Reshaping a nanobody against a DUF2277 domain-containing protein

The target is a DUF2277 domain-containing protein: MCRNIKKLRDPERAPTDDEIALAALQFVRKVSGYQKPSRANQAAFDAAVVEISTATRRLFDQLPLPPANPPDSQPA

The starting nanobody, numbered sequentially along its chain: QLQLVESGGGLVQAGGSMRLSCAASGTGIIIRMGWHRQAPGKQRELVAKISGGRTYYDDSVKGRFTISRDNTKNTVYLQMNSLKVEDTAVYYCAATTIENLSYTYWGQGTQVTVSS

In silico complex, binder last:
């Protein structure tokens, strides 16, 4: 059964690093066609997972996060 | 299945600099790497970690230490500048793999001694 990549954006919290890494793994598996790469392709596969995790974390760092209780936060 | 080997420790004068390296070998997709340290009589404490390109530092080392990772070599570095006597500790490399998110792999540690 082919699973869609789980949406990580949540108005209540930022995604954890673990959630991002697992999503990146699903993405690389889906687009490469490998569930498990061959030994020859393992390094490229693993590097892709790490690079996509990094890019995904950067995306979420640039999105608005729900305020936890900021001292100066005021609605407009 | 992952082995971590630290290098670069030794004796340094206060105010000096030192670079630690940690090479990972074996299998597993490493999603977090970091450095911890343990001073005599104290508990091991997080110094710095890198995950998904994002870095975290203990307040006592911010502005002095820089963590970086070479993803193609599975190697993490700790550049330590403006060293203080209180930085004296055994420094341990740590890593987490996607295959076992609840387990932390540890190196054997490398001694850093800062003399005044």
């Amino acid at each position: 059964m082919c699973r869609n990549i789980k949406k990580l954006r949540d108005p209540e919290r930022a995604p954890t690093d673990d959630e991002i890494a697992l999503a990146a793994l699903q993405f690389v598996r889906k687009v490469s066609g490998y569930q498990k790469p061959s030994r020859a392709n393992q390094a490229a596969f693993d590097a892709a997972v790490v690079e996509i995790s990094t890019a995904t974390r950067r995306l979420f760092d640039q999105l608005p996060l729900p305020p936890a209780n900021p001292p100066d936060s005021q609605p407009a | 299945q992952l082995q971590l080997v630290e290098s670069g420790g030794g004796l340094v004068q206060a105010g000096g600099s030192m670079r630690l390296s940690c090479a990972a070998s074996g299998t597993g997709i490493i999603i977090r790497m970091g450095w911890h340290r343990q001073a005599p009589g104290k508990q091991r404490e997080l110094v710095a970690k890198i995950s998904g390109g994002r870095t975290y530092y203990d307040d006592s080392v911010k502005g002095r230490f820089t963590i970086s990772r070479d993803n193609t070599k599975n190697t993490v570095y700790l550049q330590m500048n403006s060293l203080k006597v209180e930085d004296t500790a055994v420094y341990y490399c740590a890593a987490t793999t996607i295959e076992n998110l609840s387990y932390t792999y540890w190196g054997q540690g490398t001694q850093v001694t800062v003399s005044s």

Every structure and binding outcome here comes from computation, and none has been measured.

Problem. The first candidate carries Gly28Asn/Ile29Tyr/Ile98Leu. In the binder's CDR1, Gly28 grazes target Asp46 and Ile29 rests against target Asp46 and Val49; in CDR3, Ile98 covers target Ala21, Leu22 and Leu25. Do these mutations weaken or strengthen binding?

Solution. They greatly weaken predicted binding, and the starting sequence remains the working design. The nanobody cannot be placed reliably on the target. Larger side chains may crowd CDR1, but no single mutation can be blamed.

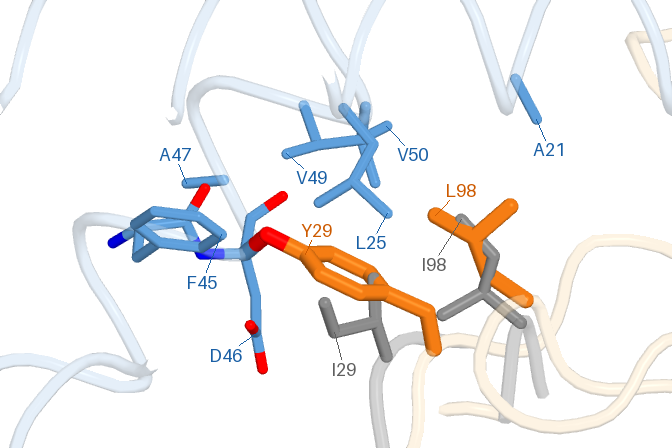
Ile29Tyr and Ile98Leu near target Ala21, Leu25, Asp46 and Val49, with old side chains gray, new ones orange and target residues blue. Dashes in these pictures mark polar contacts in a single prediction; the discussion ignores those that don't recur across predictions.

Problem. Consider Ile31Val/Gly52Leu/Ile98Leu. Binder Ile31 in CDR1 leans on target Ala21, Gly52 in CDR2 only brushes target Thr54 and Arg57, and Ile98 covers target Ala21, Leu22 and Leu25. Would this combination disrupt binding?

Solution. No, it enhances predicted binding and becomes the working design. Leu52 lies against target Asp17, Ile20, Ser53 and Arg57, Leu98 keeps isoleucine's partners, and Val31 only skims the target. Leucine plausibly fills space that glycine leaves empty, though its contribution is not isolated.

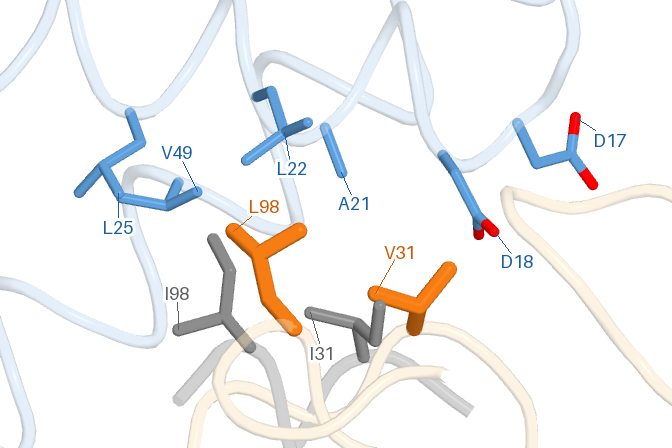
Ile98Leu and Ile31Val beside target Asp17, Asp18, Ala21, Leu22 and Leu25.

Problem. Binder Tyr56 in CDR2 has no lasting contact with the target. Someone claims that Tyr56Ile would impair recognition. True?

Solution. Not true; predicted recognition stays about steady, and the mutation is not kept. Ile56 meets target Pro71, while binder Thr96 and Thr104 engage target Ala76 and Pro75. This proline-rich tail may be too mobile to offer much grip.

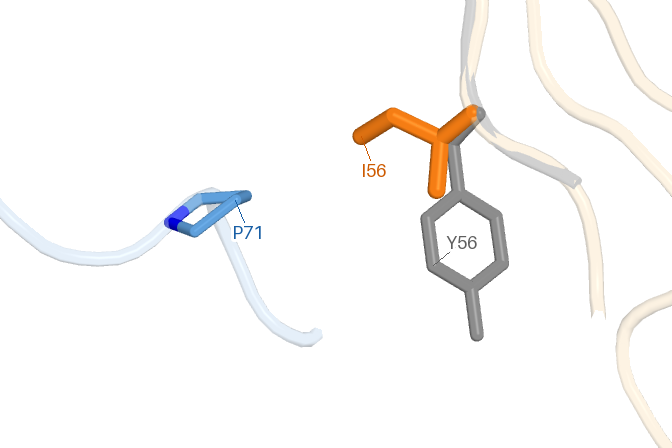
Tyr56Ile next to target Pro71.

Problem. Take Arg54Asp/Tyr56Ile/Leu101Ile. Binder Arg54 in CDR2 forms a salt bridge with target Asp61 and lies against target Arg57, despite their like charges. Tyr56 has no steady partner, and Leu101 in CDR3 touches target Asp18. How would you summarise the consequence for binding?

Solution. Sharply reduced binding is predicted, with no dependable docking arrangement, so the working design stands. Putting a negative charge near target Asp61 is a reasonable suspect, but this candidate cannot separate the three mutations.

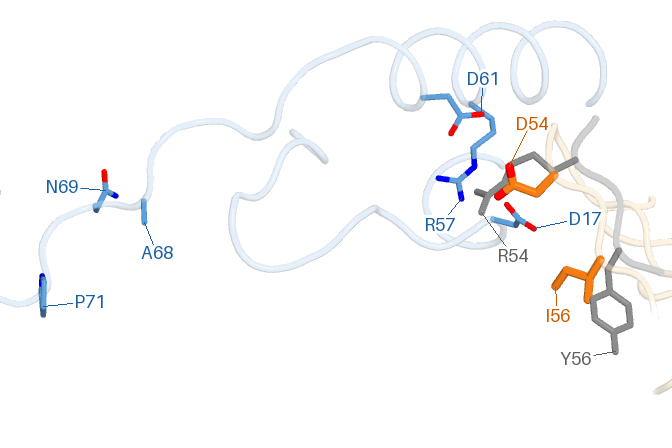
Arg54Asp and Tyr56Ile with target Asp17, Arg57, Asp61 and Pro71.

Problem. Now try Leu52Ile/Thr96Phe. Binder Leu52 sits against target Asp17, Ile20, Ser53 and Arg57, and Thr96 in CDR3 grazes target Pro75 and Ala76. With these mutations, would the binder hold on more firmly?

Solution. No, far less firmly in the prediction, and both are dropped. Ile52 reaches target Ala21 but gives up Ile20 and Arg57. Phe96 finds no stable partner, and binder Arg32 leaves target Ala76. Isoleucine's branch near the backbone may fit poorly here, although the phenylalanine could also be responsible.

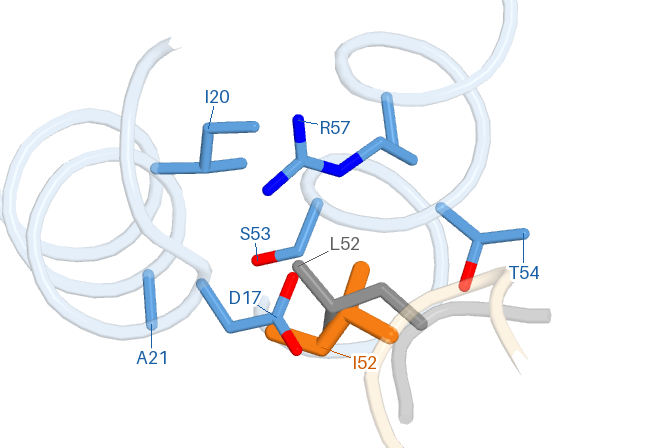
Leu52Ile among target Asp17, Ile20, Ala21, Ser53 and Arg57.

Problem. Arg32Trp replaces a CDR1 arginine that forms a salt bridge with target Asp18 and touches target Ala76. Determine whether binding rises.

Solution. No, predicted binding falls, so arginine stays. Trp32 merely brushes target Asp72 and Pro75. A neutral ring cannot pair charges with target Asp18, which probably accounts for the loss.

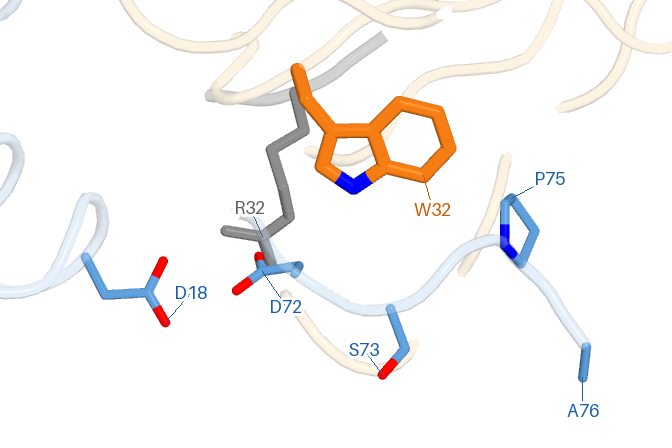
Arg32Trp with target Asp18, Asp72, Pro75 and Ala76.

Problem. Binder Ile29 rests on target Asp46 and Val49. Does Ile29Pro weaken or strengthen binding?

Solution. It strengthens predicted binding and enters the working design. Pro29 keeps the same partners, and the backbone of binder Gly28 gains a hydrogen bond to target Asp46. Proline restricts backbone motion, so in this sequence it may settle the loop into a shape suited to that bond.

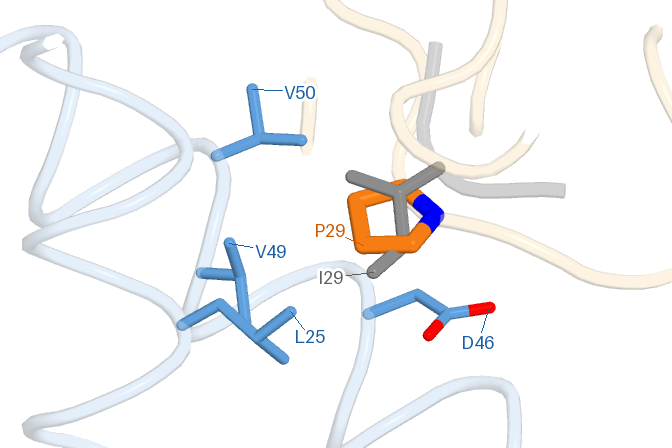
Ile29Pro beside target Leu25, Asp46, Val49 and Val50.

Problem. Binder Thr104 in CDR3 just reaches target Pro75 and Ala76. Would Thr104Ile disrupt binding?

Solution. No, modelled binding looks undisturbed, and the working design keeps threonine. Ile104 sits more closely against target Pro75, but contact with the tail again seems to count for little.

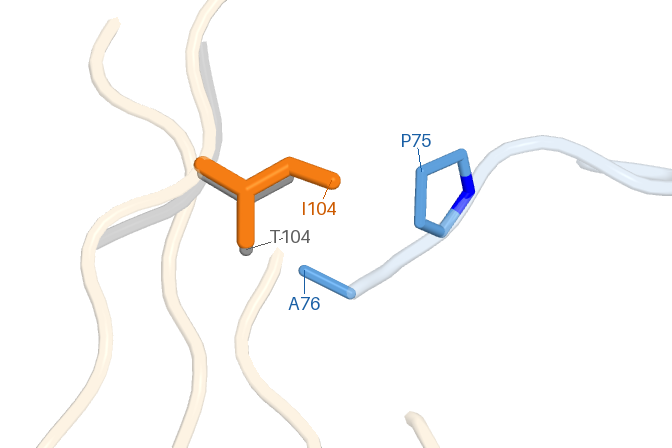
Thr104Ile near target Pro75 and Ala76.

Problem. Binder Gly53 in CDR2 lightly touches target Thr54. Is it true that Gly53Ser would impair recognition?

Solution. Not true; recognition is expected to stay about level, and glycine is retained. The new serine only skims target Thr54, Arg57, Arg58 and Asp61. There appears to be room for a small side chain, but little for it to hold.

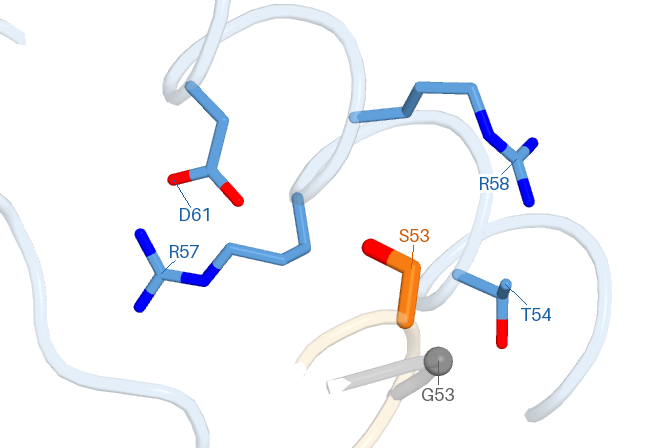
Gly53Ser facing target Thr54, Arg57, Arg58 and Asp61.

Problem. Binder Arg32 now pairs with target Asp18, hydrogen bonds to target Gln74 and touches target Ala76. Summarise the binding consequence of Arg32Met.

Solution. Reduced binding is predicted, and the candidate is set aside. Met32 makes no persistent contact, although Asn71 in the binder's framework picks up target Glu51. Methionine is long and flexible but, like tryptophan, uncharged, which suggests that the salt bridge is what matters here.

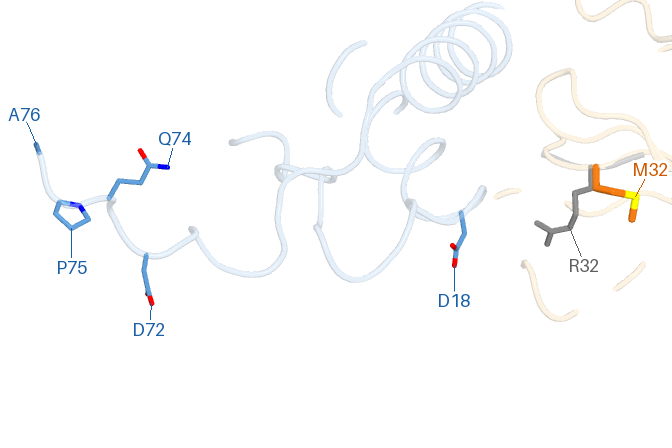
Arg32Met with target Asp18, Gln74 and Ala76.

Problem. Binder Arg54 bridges to target Asp61 and lies along target Arg57. Given Arg54Asp alone, would the nanobody hold the target more firmly?

Solution. No, the computed hold is far weaker, so Arg54 remains. Asp54 has no steady target contact. The shorter, negative side chain loses the salt bridge and is probably repelled by target Asp61, and the nearby positive Arg57 on the target offers no rescue.

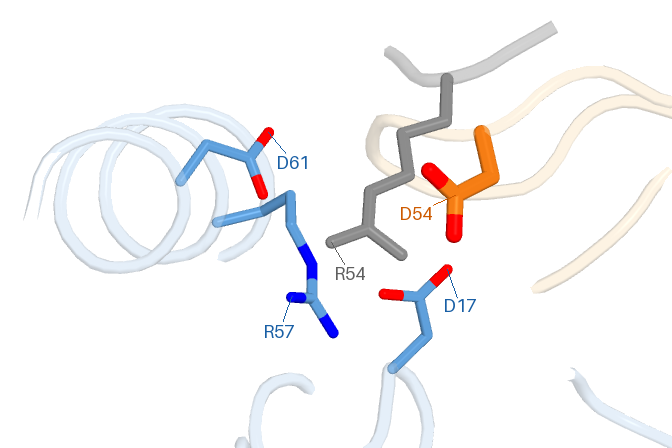
Arg54Asp near target Asp17, Arg57 and Asp61.

Problem. Binder Leu101 leans on target Asp18. Determine whether binding rises after Leu101Lys.

Solution. No, predicted binding stays roughly flat, and lysine is not adopted. Despite its positive charge, Lys101 forms no lasting contact. Binder Val31 gains target Asp17, while binder Asn71 and Leu98 lose target Val50 and Leu25, respectively. An opposite charge nearby evidently does not guarantee a salt bridge.

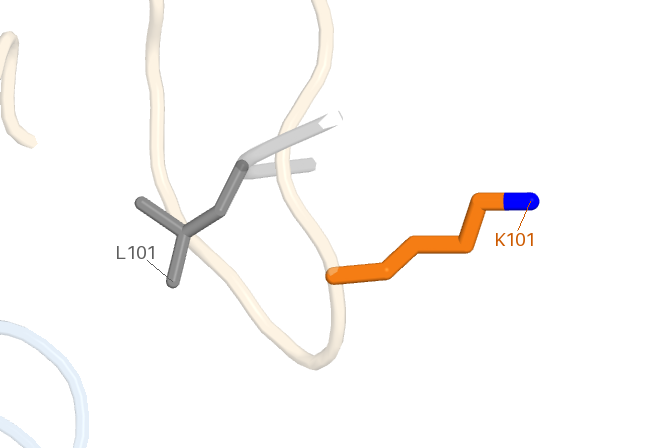
Leu101Lys, with the old binder laid onto the new pose and no target residue close enough to draw.

Problem. The backbone of binder Gly28 hydrogen bonds to target Asp46. Does Gly28Val weaken or strengthen binding?

Solution. It weakens predicted binding, and glycine stays. Val28 preserves the hydrogen bond, so the contacts do not explain the result. The loop may prefer backbone angles that come easily to glycine and strain valine.

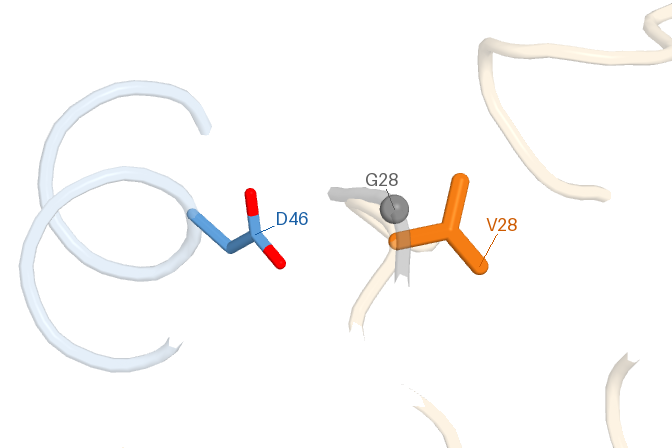
Gly28Val beside target Asp46.

Problem. Gly28Arg/Ile30Trp changes the glycine bonded to target Asp46 and a CDR1 isoleucine that grazes target Val50. Would the pair disrupt binding?

Solution. Yes, severe disruption is predicted, and neither mutation is kept. No trustworthy complex emerges from which to read contacts. Two bulky side chains may distort or crowd the loop, with the share of each unknown.

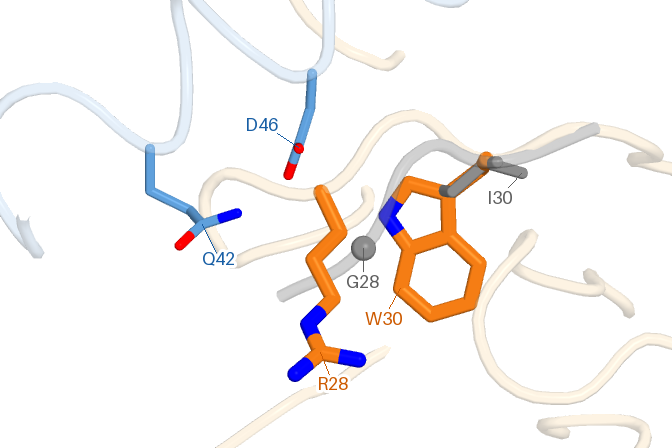
Gly28Arg/Ile30Trp laid onto the earlier design's pose, near target Gln42 and Asp46.

Problem. Gly28Ala/Arg54Asn alters both the glycine bonded to target Asp46 and the arginine paired with target Asp61. The claim is that recognition would suffer. True?

Solution. True, predicted recognition is badly impaired, and the working design is unchanged. The binder's placement becomes uncertain. Single replacements at both positions have already hurt, so reduced loop freedom and a missing positive charge may each contribute.

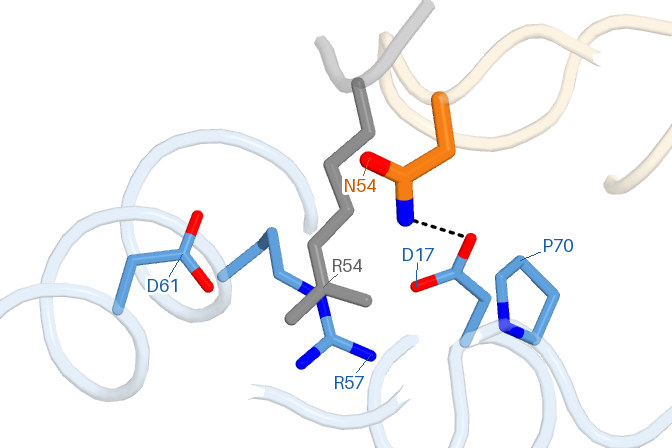
Arg54Asn with target Asp17, Arg57, Asp61 and Pro70.

Problem. Consider Pro29Leu/Leu52Asn/Arg54Glu. Binder Pro29 rests on target Asp46 and Val49, Leu52 on target Asp17, Ile20, Ser53 and Arg57, and Arg54 pairs with target Asp61. What, in brief, happens to binding?

Solution. It is greatly reduced in the prediction, no reliable bound arrangement appears, and the candidate is discarded. Glutamate repeats the charge reversal at binder position 54, and polar asparagine may suit leucine's niche poorly, but the effects cannot be separated.

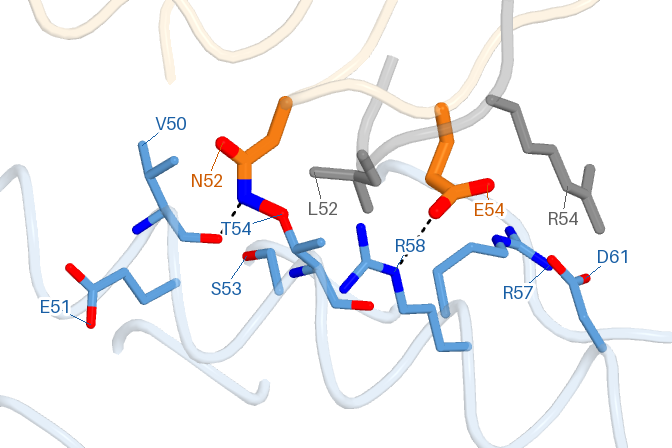
Leu52Asn and Arg54Glu facing target Ser53, Thr54, Arg57 and Asp61.

Problem. Take Tyr56Ile/Leu101Arg. Binder Tyr56 lacks a steady partner, and Leu101 touches target Asp18. With both replaced, would the binder hold on more firmly?

Solution. Yes, a firmer hold is predicted, and both mutations join the working design. Arg101 lies against target Asp18 and forms a salt bridge with it, binder Val31 gains target Asp17, and Ile56 makes no stable contact. Since Tyr56Ile alone is neutral in an earlier design, arginine is the likelier contributor. Its broad charged tip may reach the aspartate in a way that lysine's does not.

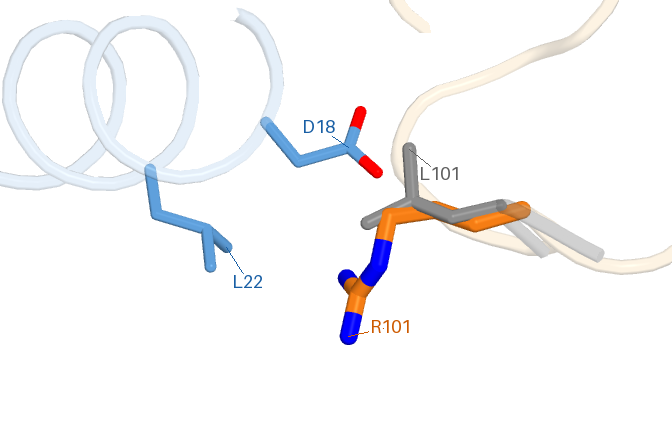
Leu101Arg beside target Asp18 and Leu22.

Problem. Pro29Ile restores the starting residue where the binder meets target Asp46 and Val49. Determine whether binding rises.

Solution. No, computed binding stays about flat, and proline is kept. Ile29 holds both partners and adds target Leu25, which binder Leu98 trades for target Asp18. Binder Arg101 loses its salt bridge, and binder Glu99 nears the like-charged target Asp46. Gains and losses may cancel, and proline's earlier advantage seems to depend on the surrounding sequence.

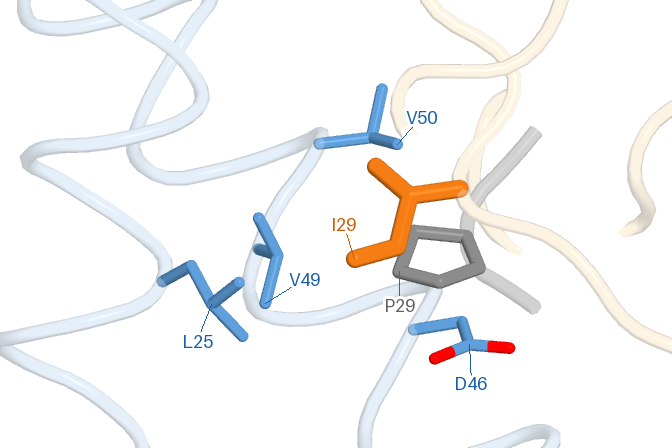
Pro29Ile among target Leu25, Asp46, Val49 and Val50.

Problem. Consider Arg32Asn/Leu98Val/Arg101His. Both binder arginines form salt bridges with target Asp18, and Leu98 covers target Ala21, Leu22 and Leu25. Does this set weaken or strengthen binding?

Solution. It weakens predicted binding drastically and is rejected. The binder shifts: Asn32 has no lasting contact, Val98 misses target Leu25, and His101 only grazes target Leu22. Binder Ser102 gains a hydrogen bond to target Asp18 and Val31 reaches target Ala21, but binder Leu52 and Asn71 lose target Ile20 and Val50. Losing both salt bridges and shortening the leucine could each contribute.

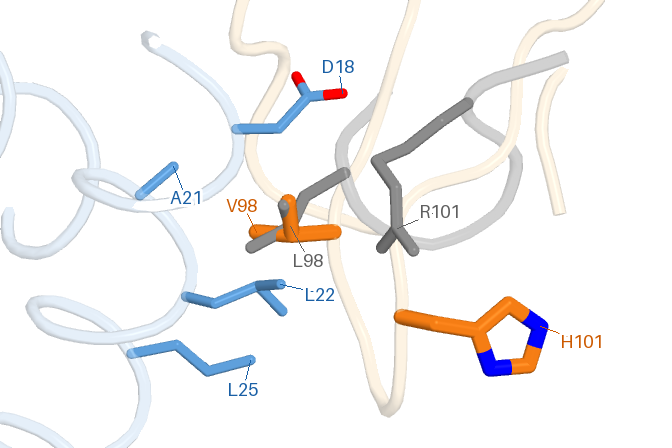
Leu98Val and Arg101His with target Asp18, Ala21, Leu22 and Leu25.

The best design overall carries Ile29Pro/Ile31Val/Gly52Leu/Tyr56Ile/Ile98Leu/Leu101Arg and is predicted to bind far better than the start, with a confidently modelled interface. Its sequence is: QLQLVESGGGLVQAGGSMRLSCAASGTGPIVRMGWHRQAPGKQRELVAKISLGRTIYDDSVKGRFTISRDNTKNTVYLQMNSLKVEDTAVYYCAATTLENRSYTYWGQGTQVTVSS

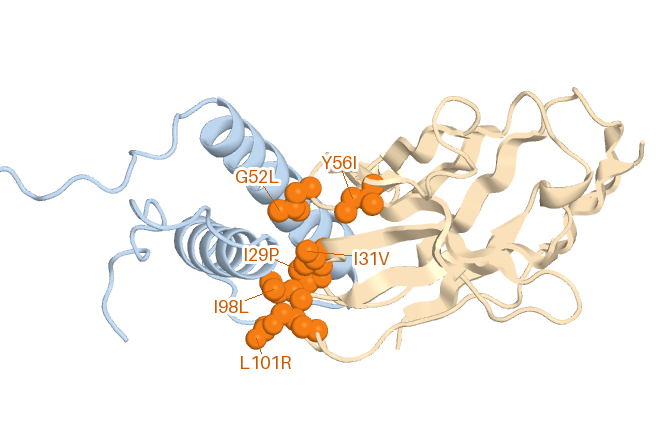
The whole final complex, with the target pale blue, the binder pale orange and side chains that differ from the start as orange spheres.

What, then, does this target want from a binder? The predictions favor arginines facing the acidic residues on its helices: binder Arg32 and probably Arg101 at target Asp18, and binder Arg54 at target Asp61. They also favor designs with leucine at binder position 52, against target Ile20 and its neighbours, and an aliphatic side chain at 98 long enough to span target Ala21, Leu22 and Leu25, though neither position is tested alone. In CDR1 they favor glycine at 28, its backbone bonded to target Asp46, followed by proline, which isoleucine matches in the final setting.

The predictions argue against removing the charge at binder position 32, reversing it at 54, or enlarging Gly28. They show little reward for extra contact with the target's tail, and favor a binder that keeps its grip on the helices.